Scientist: The target is an EthD domain-containing protein: MGYRALMVKLISLLKRKPGTTHEEFLAYWRDIHGPLIAGSSAARYVSRYEQHPTAWPAPGSRQPEPEYDGVTIQWFESTEAFYGHMSESDFGDMIADTEKFLDTTHIVWTLTDDPAIVIAK

The starting nanobody, numbered sequentially like the target, is: QGQLVESGGGLVQPGGSLRLSCADAGSDFLILYIGWYRQAPGKERELVARIFSNGGIQYADFVKGRFTISRDNAKSTLYLQMNSLKPEDTAMYYCAKLAFDSSYIARNYWGQGTRVTVSA

A model of the two together, with the target as the first chain:
Amino acid sequence: MGYRALMVKLISLLKRKPGTTHEEFLAYWRDIHGPLIAGSSAARYVSRYEQHPTAWPAPGSRQPEPEYDGVTIQWFESTEAFYGHMSESDFGDMIADTEKFLDTTHIVWTLTDDPAIVIAK
Amino acid sequence: QGQLVESGGGLVQPGGSLRLSCADAGSDFLILYIGWYRQAPGKERELVARIFSNGGIQYADFVKGRFTISRDNAKSTLYLQMNSLKPEDTAMYYCAKLAFDSSYIARNYWGQGTRVTVSA
């Protein structure tokens, strides 16, 4: 019987590369980057990976465009798994791929522990 | 606050050499990568070279063995030895890192840049 390990999440705020559209970002993110991550050696450390597109104004809206295009949430079973992910030999290839569609000068990453569940309906 | 400070840029003839330095005054608990980027007039900023936390090194294809990145951890200083410089290497060179500070927030930090001019 194993101890239920602390779930660690890497949460990343993503901004599209200058000169590209939100739609171009979504297509690359979903169709190219996601599969690349899923097939990587580094993915062995990731127990769950989600892409969350930013809620975008409807066409014709007068609302300003959101600053960030999406959020990535990556689950690791432990801090050790997180460091293993960052130490894999193909991690640099994953970073290089982000530079094809992201403005890396605006990426914000944070690492979180297990959530407290305040409401569950 | 500018925690990354580049130096060593200047004017050099084609075929010459320069050594860039980047002093890192930050108190990060984990640097995921630290490296050099450049931006020529009218072009996008592009990777030159970087070192990952595991010691792995990535060079841009255009480097072709001409540049060598290294880091002195004791001095918290990153270096770029640039040899066989070409006019197309003319650009503003920036030091940048992706790092977690003590609040577990990782961001890209950028220096102010140092100018390299290779006169034809």
């Amino acid at each position: 019987m194993g101890y239920r390990a602390l779930m660690v999440k890497l949460i990343s705020l993503l901004k599209r590369k200058p000169g590209t559209t939100h739609e171009e970002f979504l297509a690359y993110w979903r169709d190219i980057h996601g599969p690349l991550i899923a097939g990587s050696s580094a993915a062995r450390y990731v127990s769950r990976y989600e892409q969350h597109p930013t809620a975008w104004p409807a066409p014709g809206s007068r609302q300003p465009e959101p600053e960030y295009d999406g959020v990535t949430i990556q689950w690791f079973e432990s801090t050790e798994a997180f460091y293993g992910h960052m130490s894999e030999s193909d991690f640099g290839d994953m970073i290089a791929d982000t530079e094809k569609f992201l403005d890396t000068t605006h990426i914000v990453w944070t690492l979180t522990d297990d959530p407290a569940i305040v409401i569950a309906k | 606050q500018g925690q990354l400070v580049e130096s060593g840029g200047g004017l050099v003839q084609p075929g010459g050499s320069l050594r860039l330095s980047c002093a890192d005054a930050g108190s990060d608990f984990l640097i995921l990568y630290i490296g050099w980027y450049r931006q020529a007039p009218g072009k996008e900023r592009e990777l030159v070279a970087r070192i990952f936390s595991n010691g792995g090194i990535q060079y841009a294809d255009f480097v072709k063995g001409r540049f060598t990145i290294s880091r002195d951890n004791a001095k918290s200083t990153l270096y770029l030895q640039m040899n066989s410089l070409k006019p197309e290497d003319t650009a503003m060179y920036y030091c940048a890192k992706l790092a977690f500070d003590s609040s577990y927030i990782a961001r890209n930090y950028w220096g102010q840049g140092t100018r390299v001019t290779v006169s034809a």

Colleague: All the structures and binding changes here are computed predictions, not experimental observations.

Scientist: Does R50K, in CDR2, hurt the nanobody's binding?

Colleague: Yes, it is predicted to hurt, so the starting design remains our reference. Arg50 forms a salt bridge with the target's Glu99, whereas the lysine design has no reliably modelled binding position. Lysine keeps the positive charge, which suggests that arginine's longer reach or forked, hydrogen-bonding tip also matters.

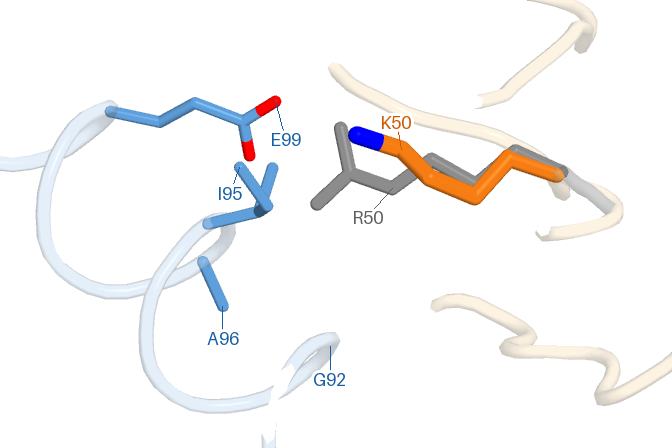
R50K is overlaid on the earlier design's pose, with the old side chain gray, the new one orange, and target Gly92, Ile95, Ala96 and Glu99 blue. Dashes in these pictures mark polar contacts in a single prediction; only those that persist from model to model count as bonds in the text.

Scientist: Is binding gained or reduced with N108F, in CDR3?

Colleague: Neither; predicted binding is about the same, and Asn108 stays. The asparagine hydrogen-bonds to the backbone of target Thr104, while phenylalanine rests against the neighboring Thr105. A polar contact seems to be traded for a nonpolar one of similar worth.

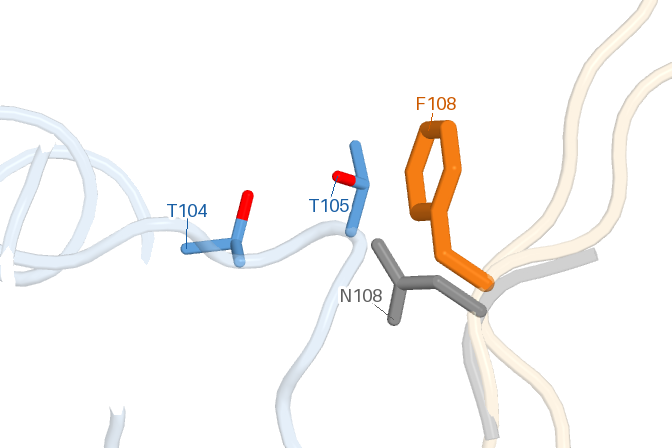
N108F is shown with target Thr104 and Thr105.

Scientist: Does the design with Y104Q, also in CDR3, show enhanced affinity over the reference?

Colleague: No, its computed affinity is comparable, so Tyr104 stays. Either residue hydrogen-bonds to target Thr110 through its own backbone, which may be why this side-chain swap matters little. The nanobody's Leu30 also picks up contact with target Met86, without evident benefit.

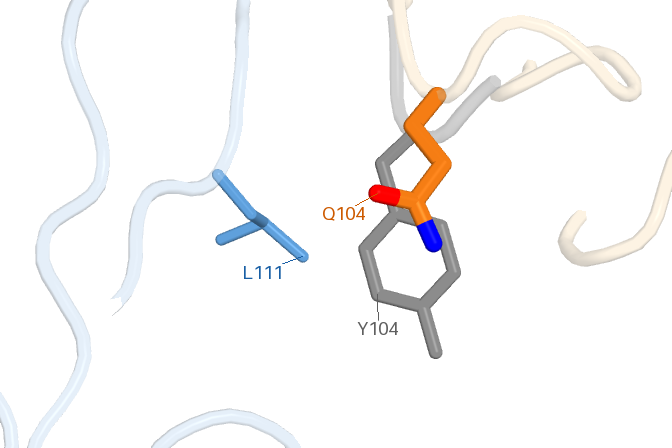
Y104Q is shown with target Leu111.

Scientist: Does A106F, further along CDR3, hurt binding?

Colleague: Yes, binding is expected to weaken, and we keep Ala106. The alanine lies against target Trp109, and their backbones share a hydrogen bond. With phenylalanine, the nanobody cannot be placed on the target with confidence. Where main chains approach this closely, there is probably no room for a ring.

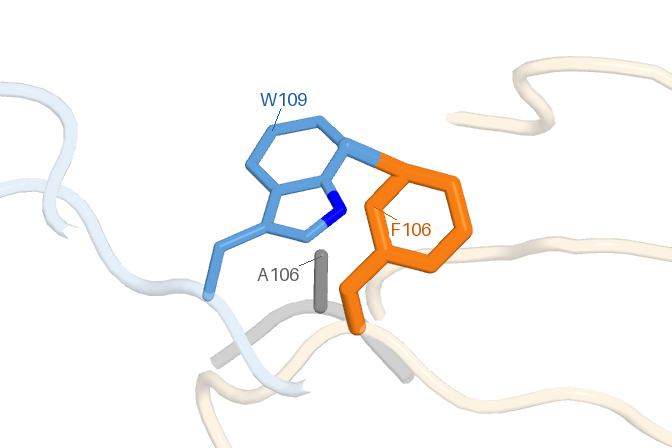
A106F is shown with target Trp109.

Scientist: Is binding gained or reduced with R107Y, next door?

Colleague: Neither; it is essentially unchanged in the prediction, so Arg107 stays. The arginine only grazes target Ile107 and Val108, and tyrosine makes no lasting contact, so there seems little to lose in this design. Elsewhere, the nanobody's Phe29 settles against target Tyr83.

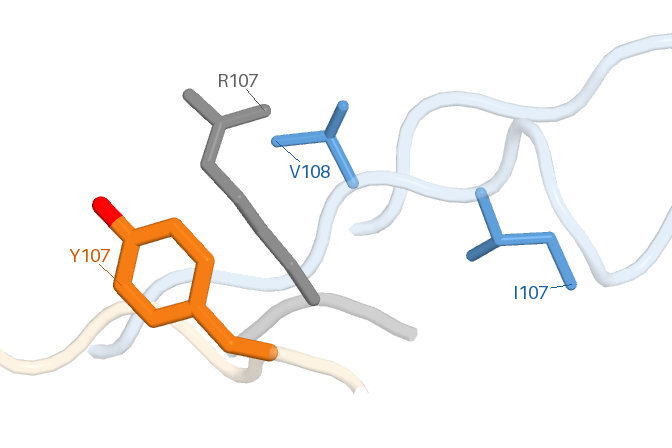
R107Y is shown with target Ile107 and Val108.

Scientist: Does F29V, in CDR1, enhance affinity over the reference?

Colleague: No, modelled affinity is comparable, and Phe29 stays. In the reference its ring just brushes target Tyr83, and valine has no consistent contact with the target. This position appears peripheral, since losing a large aromatic side chain costs so little.

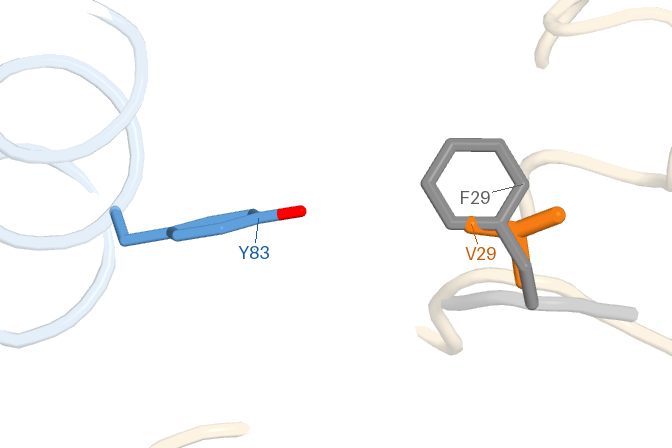
F29V is shown with target Tyr83.

Scientist: Does L98V, near the start of CDR3, hurt binding?

Colleague: No, predicted binding is essentially unchanged, so Leu98 stays. Leucine sits against target Trp109, and valine touches Ile107 as well as Trp109. Both are branched and nonpolar, and they seem to serve this hydrophobic patch of strand and loop about equally.

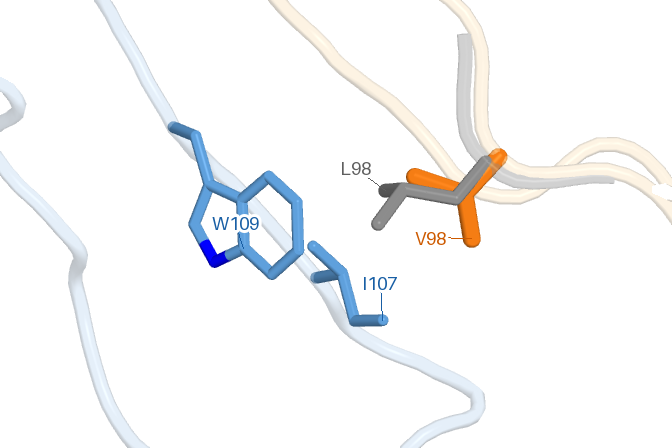
L98V is shown with target Ile107 and Trp109.

Scientist: Is binding gained or reduced with S53Y, in CDR2?

Colleague: Gained, by prediction, and this design becomes the reference. Ser53 hardly reaches target Met86, while tyrosine lies against both Tyr83 and Met86 on a target helix. The ring probably covers hydrophobic surface that the small, polar serine leaves open. The nanobody's Leu98 also gains contact with target Ile107.

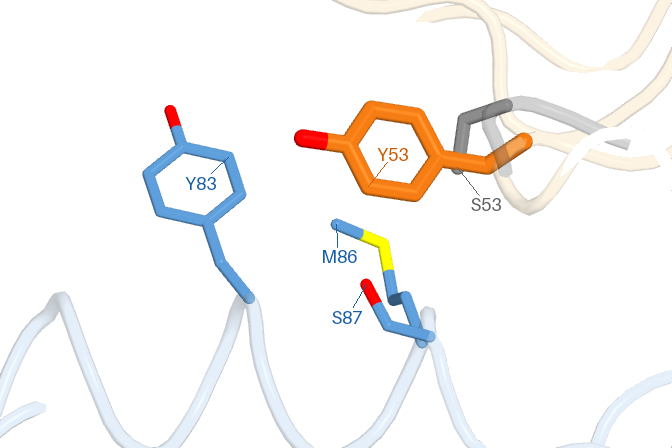
S53Y is shown with target Tyr83, Met86 and Ser87.

Scientist: Does L30W, in CDR1, hurt binding?

Colleague: Yes, the predicted loss is large, and we keep Leu30. Leucine nestles against Phe82, Tyr83 and Met86 on that same target helix, but tryptophan yields no dependable bound arrangement. Both are hydrophobic, so the likely trouble is fitting a broad, rigid ring into a space suited to leucine.

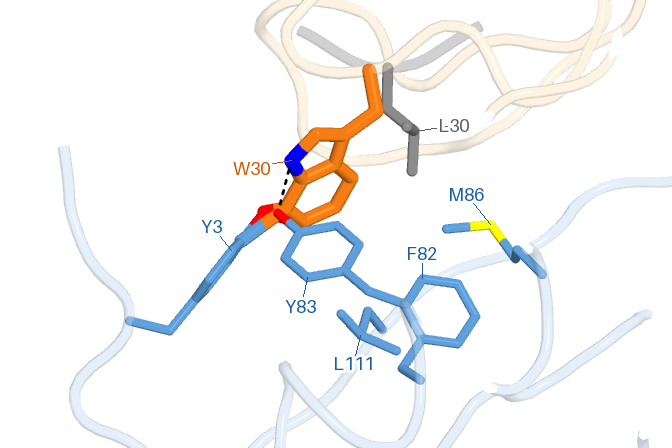
L30W is shown with target Tyr3, Phe82, Tyr83, Met86 and Leu111.

Scientist: Back in CDR2, does the Y53F design show enhanced affinity over the reference?

Colleague: No, its expected affinity is comparable, so Tyr53 stays. Phenylalanine keeps the contacts with target Tyr83 and Met86. Since removing the hydroxyl changes little, the advantage over serine probably comes from the ring.

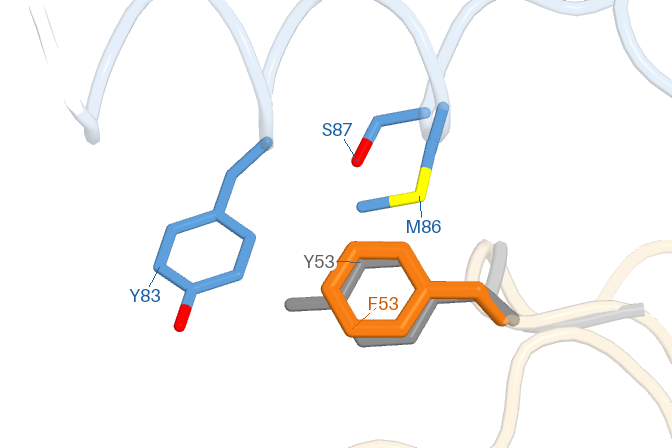
Y53F is shown with target Tyr83, Met86 and Ser87.

Scientist: Does the adjacent substitution, N54T, hurt binding?

Colleague: Yes, computed binding falls sharply, and Asn54 stays. In this reference, asparagine leans on target Ser87 and hydrogen-bonds to the backbone of Glu88, where the helix gives way to a loop. With threonine, the binding position becomes uncertain. Threonine is polar too, but it is shorter and branches near the main chain, so it may be unable to reproduce that geometry.

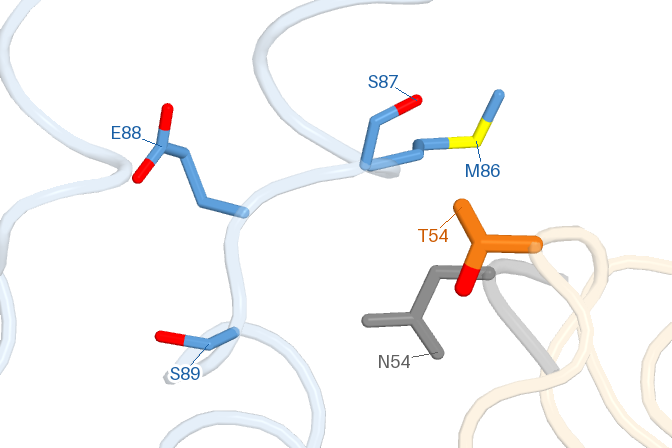
N54T is shown with target Met86, Ser87, Glu88 and Ser89.

Scientist: Is binding gained or reduced with L98F, in CDR3?

Colleague: Gained in the prediction, so Phe98 joins Tyr53 in a new reference. Leucine and phenylalanine both contact target Ile107 and Trp109, so the partners alone don't explain it. A broad aromatic face may cover them more fully than leucine or valine can.

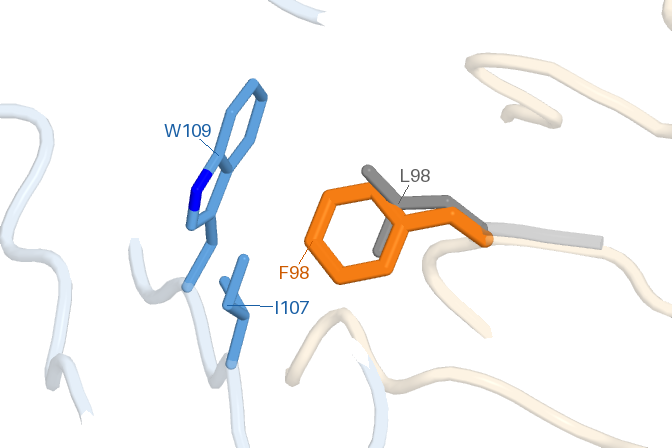
L98F is shown with target Ile107 and Trp109.

Scientist: Does A106S, in the same loop, enhance affinity over that reference?

Colleague: No, predicted affinity is diminished, and Ala106 stays. Serine preserves alanine's packing and backbone pairing with target Trp109, and even adds a hydrogen bond to that residue's backbone. Those contacts don't account for the loss. Perhaps taking a hydroxyl out of water and into this tight spot costs more than the bond repays.

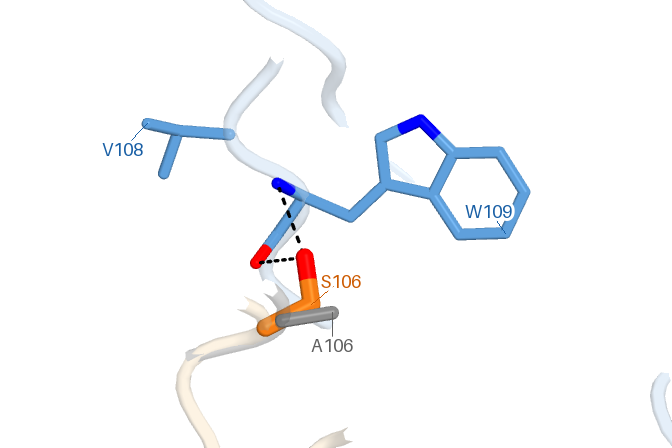
A106S is shown with target Val108 and Trp109.

Scientist: Does Y104W, also in CDR3, hurt binding?

Colleague: No, it is predicted to help, and this design becomes the reference. In the preceding reference, Tyr104 only skims target Trp109 and Thr110. Tryptophan lies against target Leu111, while its backbone hydrogen-bonds to Thr110 and to the backbone of Leu111. The larger ring may seat the loop better along the target strand. Nearby contacts shift too: the nanobody's Arg107 now meets target Val108, while its Phe100 and Ala106 lose their packing against target Leu111 and Trp109, respectively.

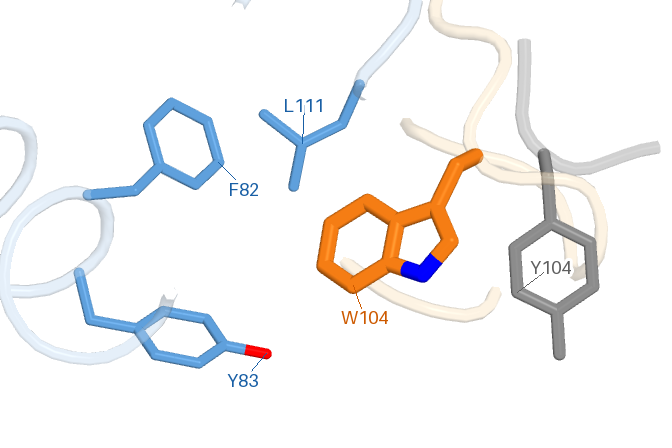
Y104W is shown with target Phe82, Tyr83 and Leu111.

Scientist: Is binding gained or reduced with F98R, earlier in CDR3?

Colleague: Reduced, as modelled, so Phe98 stays. Arginine hydrogen-bonds to the backbone of target Ile107 but gives up the ring's packing against Ile107 and Trp109. A charged group seems a poor match for this nonpolar patch. Elsewhere, the nanobody's Trp104 replaces its Tyr53 against target Tyr83, its Ala106 regains packing with target Trp109, and its Arg107 leaves target Val108.

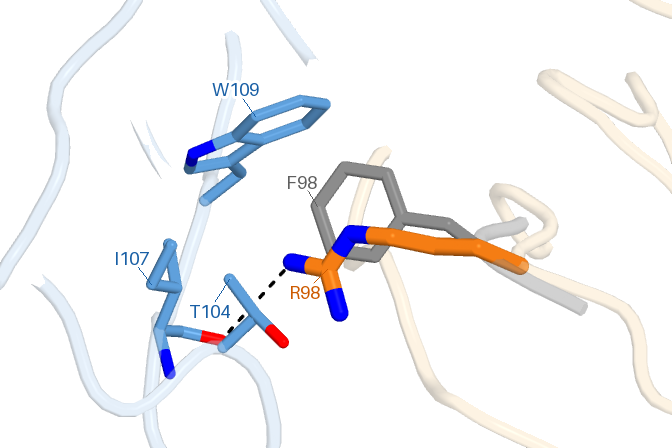
F98R is shown with target Thr104, Ile107 and Trp109.

Scientist: Does the design with F52Y, in CDR2, show enhanced affinity over the reference?

Colleague: No, computed affinity is comparable, and Phe52 stays. Phenylalanine covers Phe91, Gly92 and Ile95 on a target helix. Tyrosine keeps Gly92 and Ile95 and hydrogen-bonds to the Gly92 backbone, but loses Phe91, while the nanobody's Tyr53 slips off target Tyr83. The gain and losses may roughly cancel.

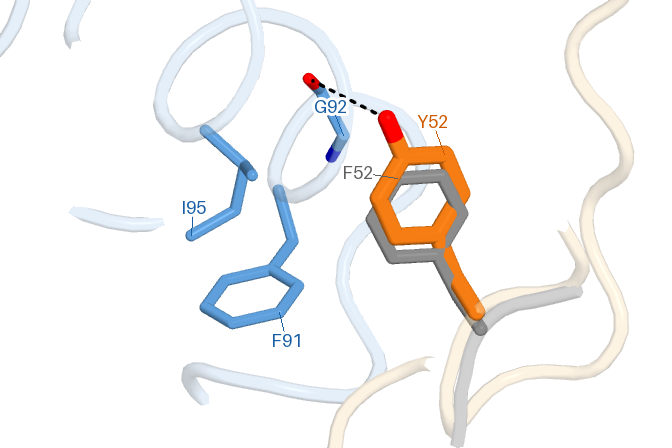
F52Y is shown with target Phe91, Gly92 and Ile95.

Scientist: Does L32F, in CDR1, hurt binding?

Colleague: Yes, it is predicted to hurt badly, so we keep Leu32. Leucine bridges target Met86 and Trp109, between helix and strand. Phenylalanine keeps those and reaches target Phe82, but CDR3 contacts change. The nanobody's Phe100 trades target Trp109 for Leu111, its Trp104 loses the backbone bond to Leu111, and its Arg107 loses target Val108. The extra bulk may push CDR3 out of its seat on the strand.

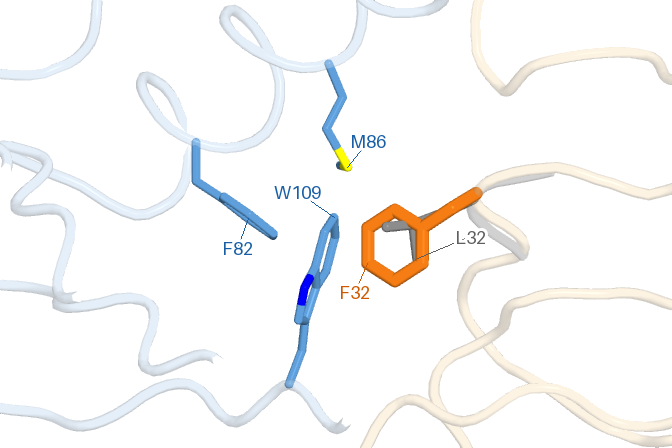
L32F is shown with target Phe82, Met86 and Trp109.

Scientist: Is binding gained or reduced with R107W, in CDR3?

Colleague: Reduced, by prediction, and Arg107 stays. Arginine now rests on target Val108, whereas tryptophan finds no stable partner. The nanobody's Asn54 also loses its hydrogen bond to the target backbone, here at Ser87. Its Ala106 gains packing with target Trp109, and its Asn108 touches target Thr105 and bonds to the Ile107 backbone, apparently without making up the difference. Tyrosine may be tolerated in the earlier design because arginine contributes little there.

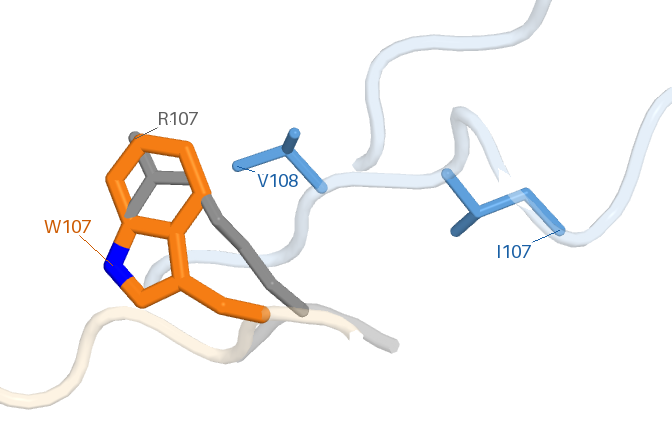
R107W is shown with target Ile107 and Val108.

Scientist: Which design comes out best overall?

Colleague: The one carrying S53Y, L98F and Y104W. It is predicted to bind far better than the start, with moderate confidence in the modelled interface. Its sequence is: QGQLVESGGGLVQPGGSLRLSCADAGSDFLILYIGWYRQAPGKERELVARIFYNGGIQYADFVKGRFTISRDNAKSTLYLQMNSLKPEDTAMYYCAKFAFDSSWIARNYWGQGTRVTVSA

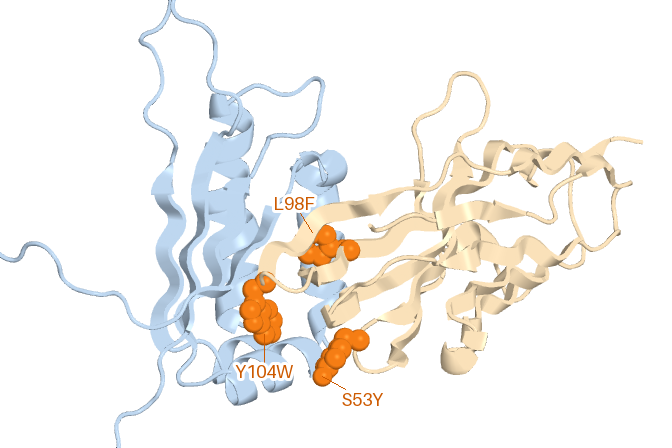
The final complex is shown with the target pale blue, the nanobody pale orange, and the side chains that differ from the start as orange spheres.

Scientist: So what does this target want from a binder?

Colleague: The predictions favor aromatic side chains at particular nanobody positions: tyrosine or phenylalanine at 53 against target Tyr83 and Met86, either ring at 52 against Gly92 and Ile95, phenylalanine at 98 against Ile107 and Trp109, and tryptophan at 104 against Leu111. They also favor backbone pairing between CDR3 and the target strand, with a small alanine at nanobody position 106 and, alongside Trp104, arginine at 107. The favored polar anchors are the nanobody's Arg50, paired with target Glu99, and its Asn54, bonded to the target backbone around Ser87.

The substitutions to avoid, on these predictions, are bulky rings in place of the nanobody's Leu30 and Leu32, a larger or polar residue at 106, arginine at 98, tryptophan at 107, and the seemingly conservative lysine at 50 or threonine at 54. Added size appears to pay where hydrophobic target surface is left uncovered, and to cost where the fit is already close.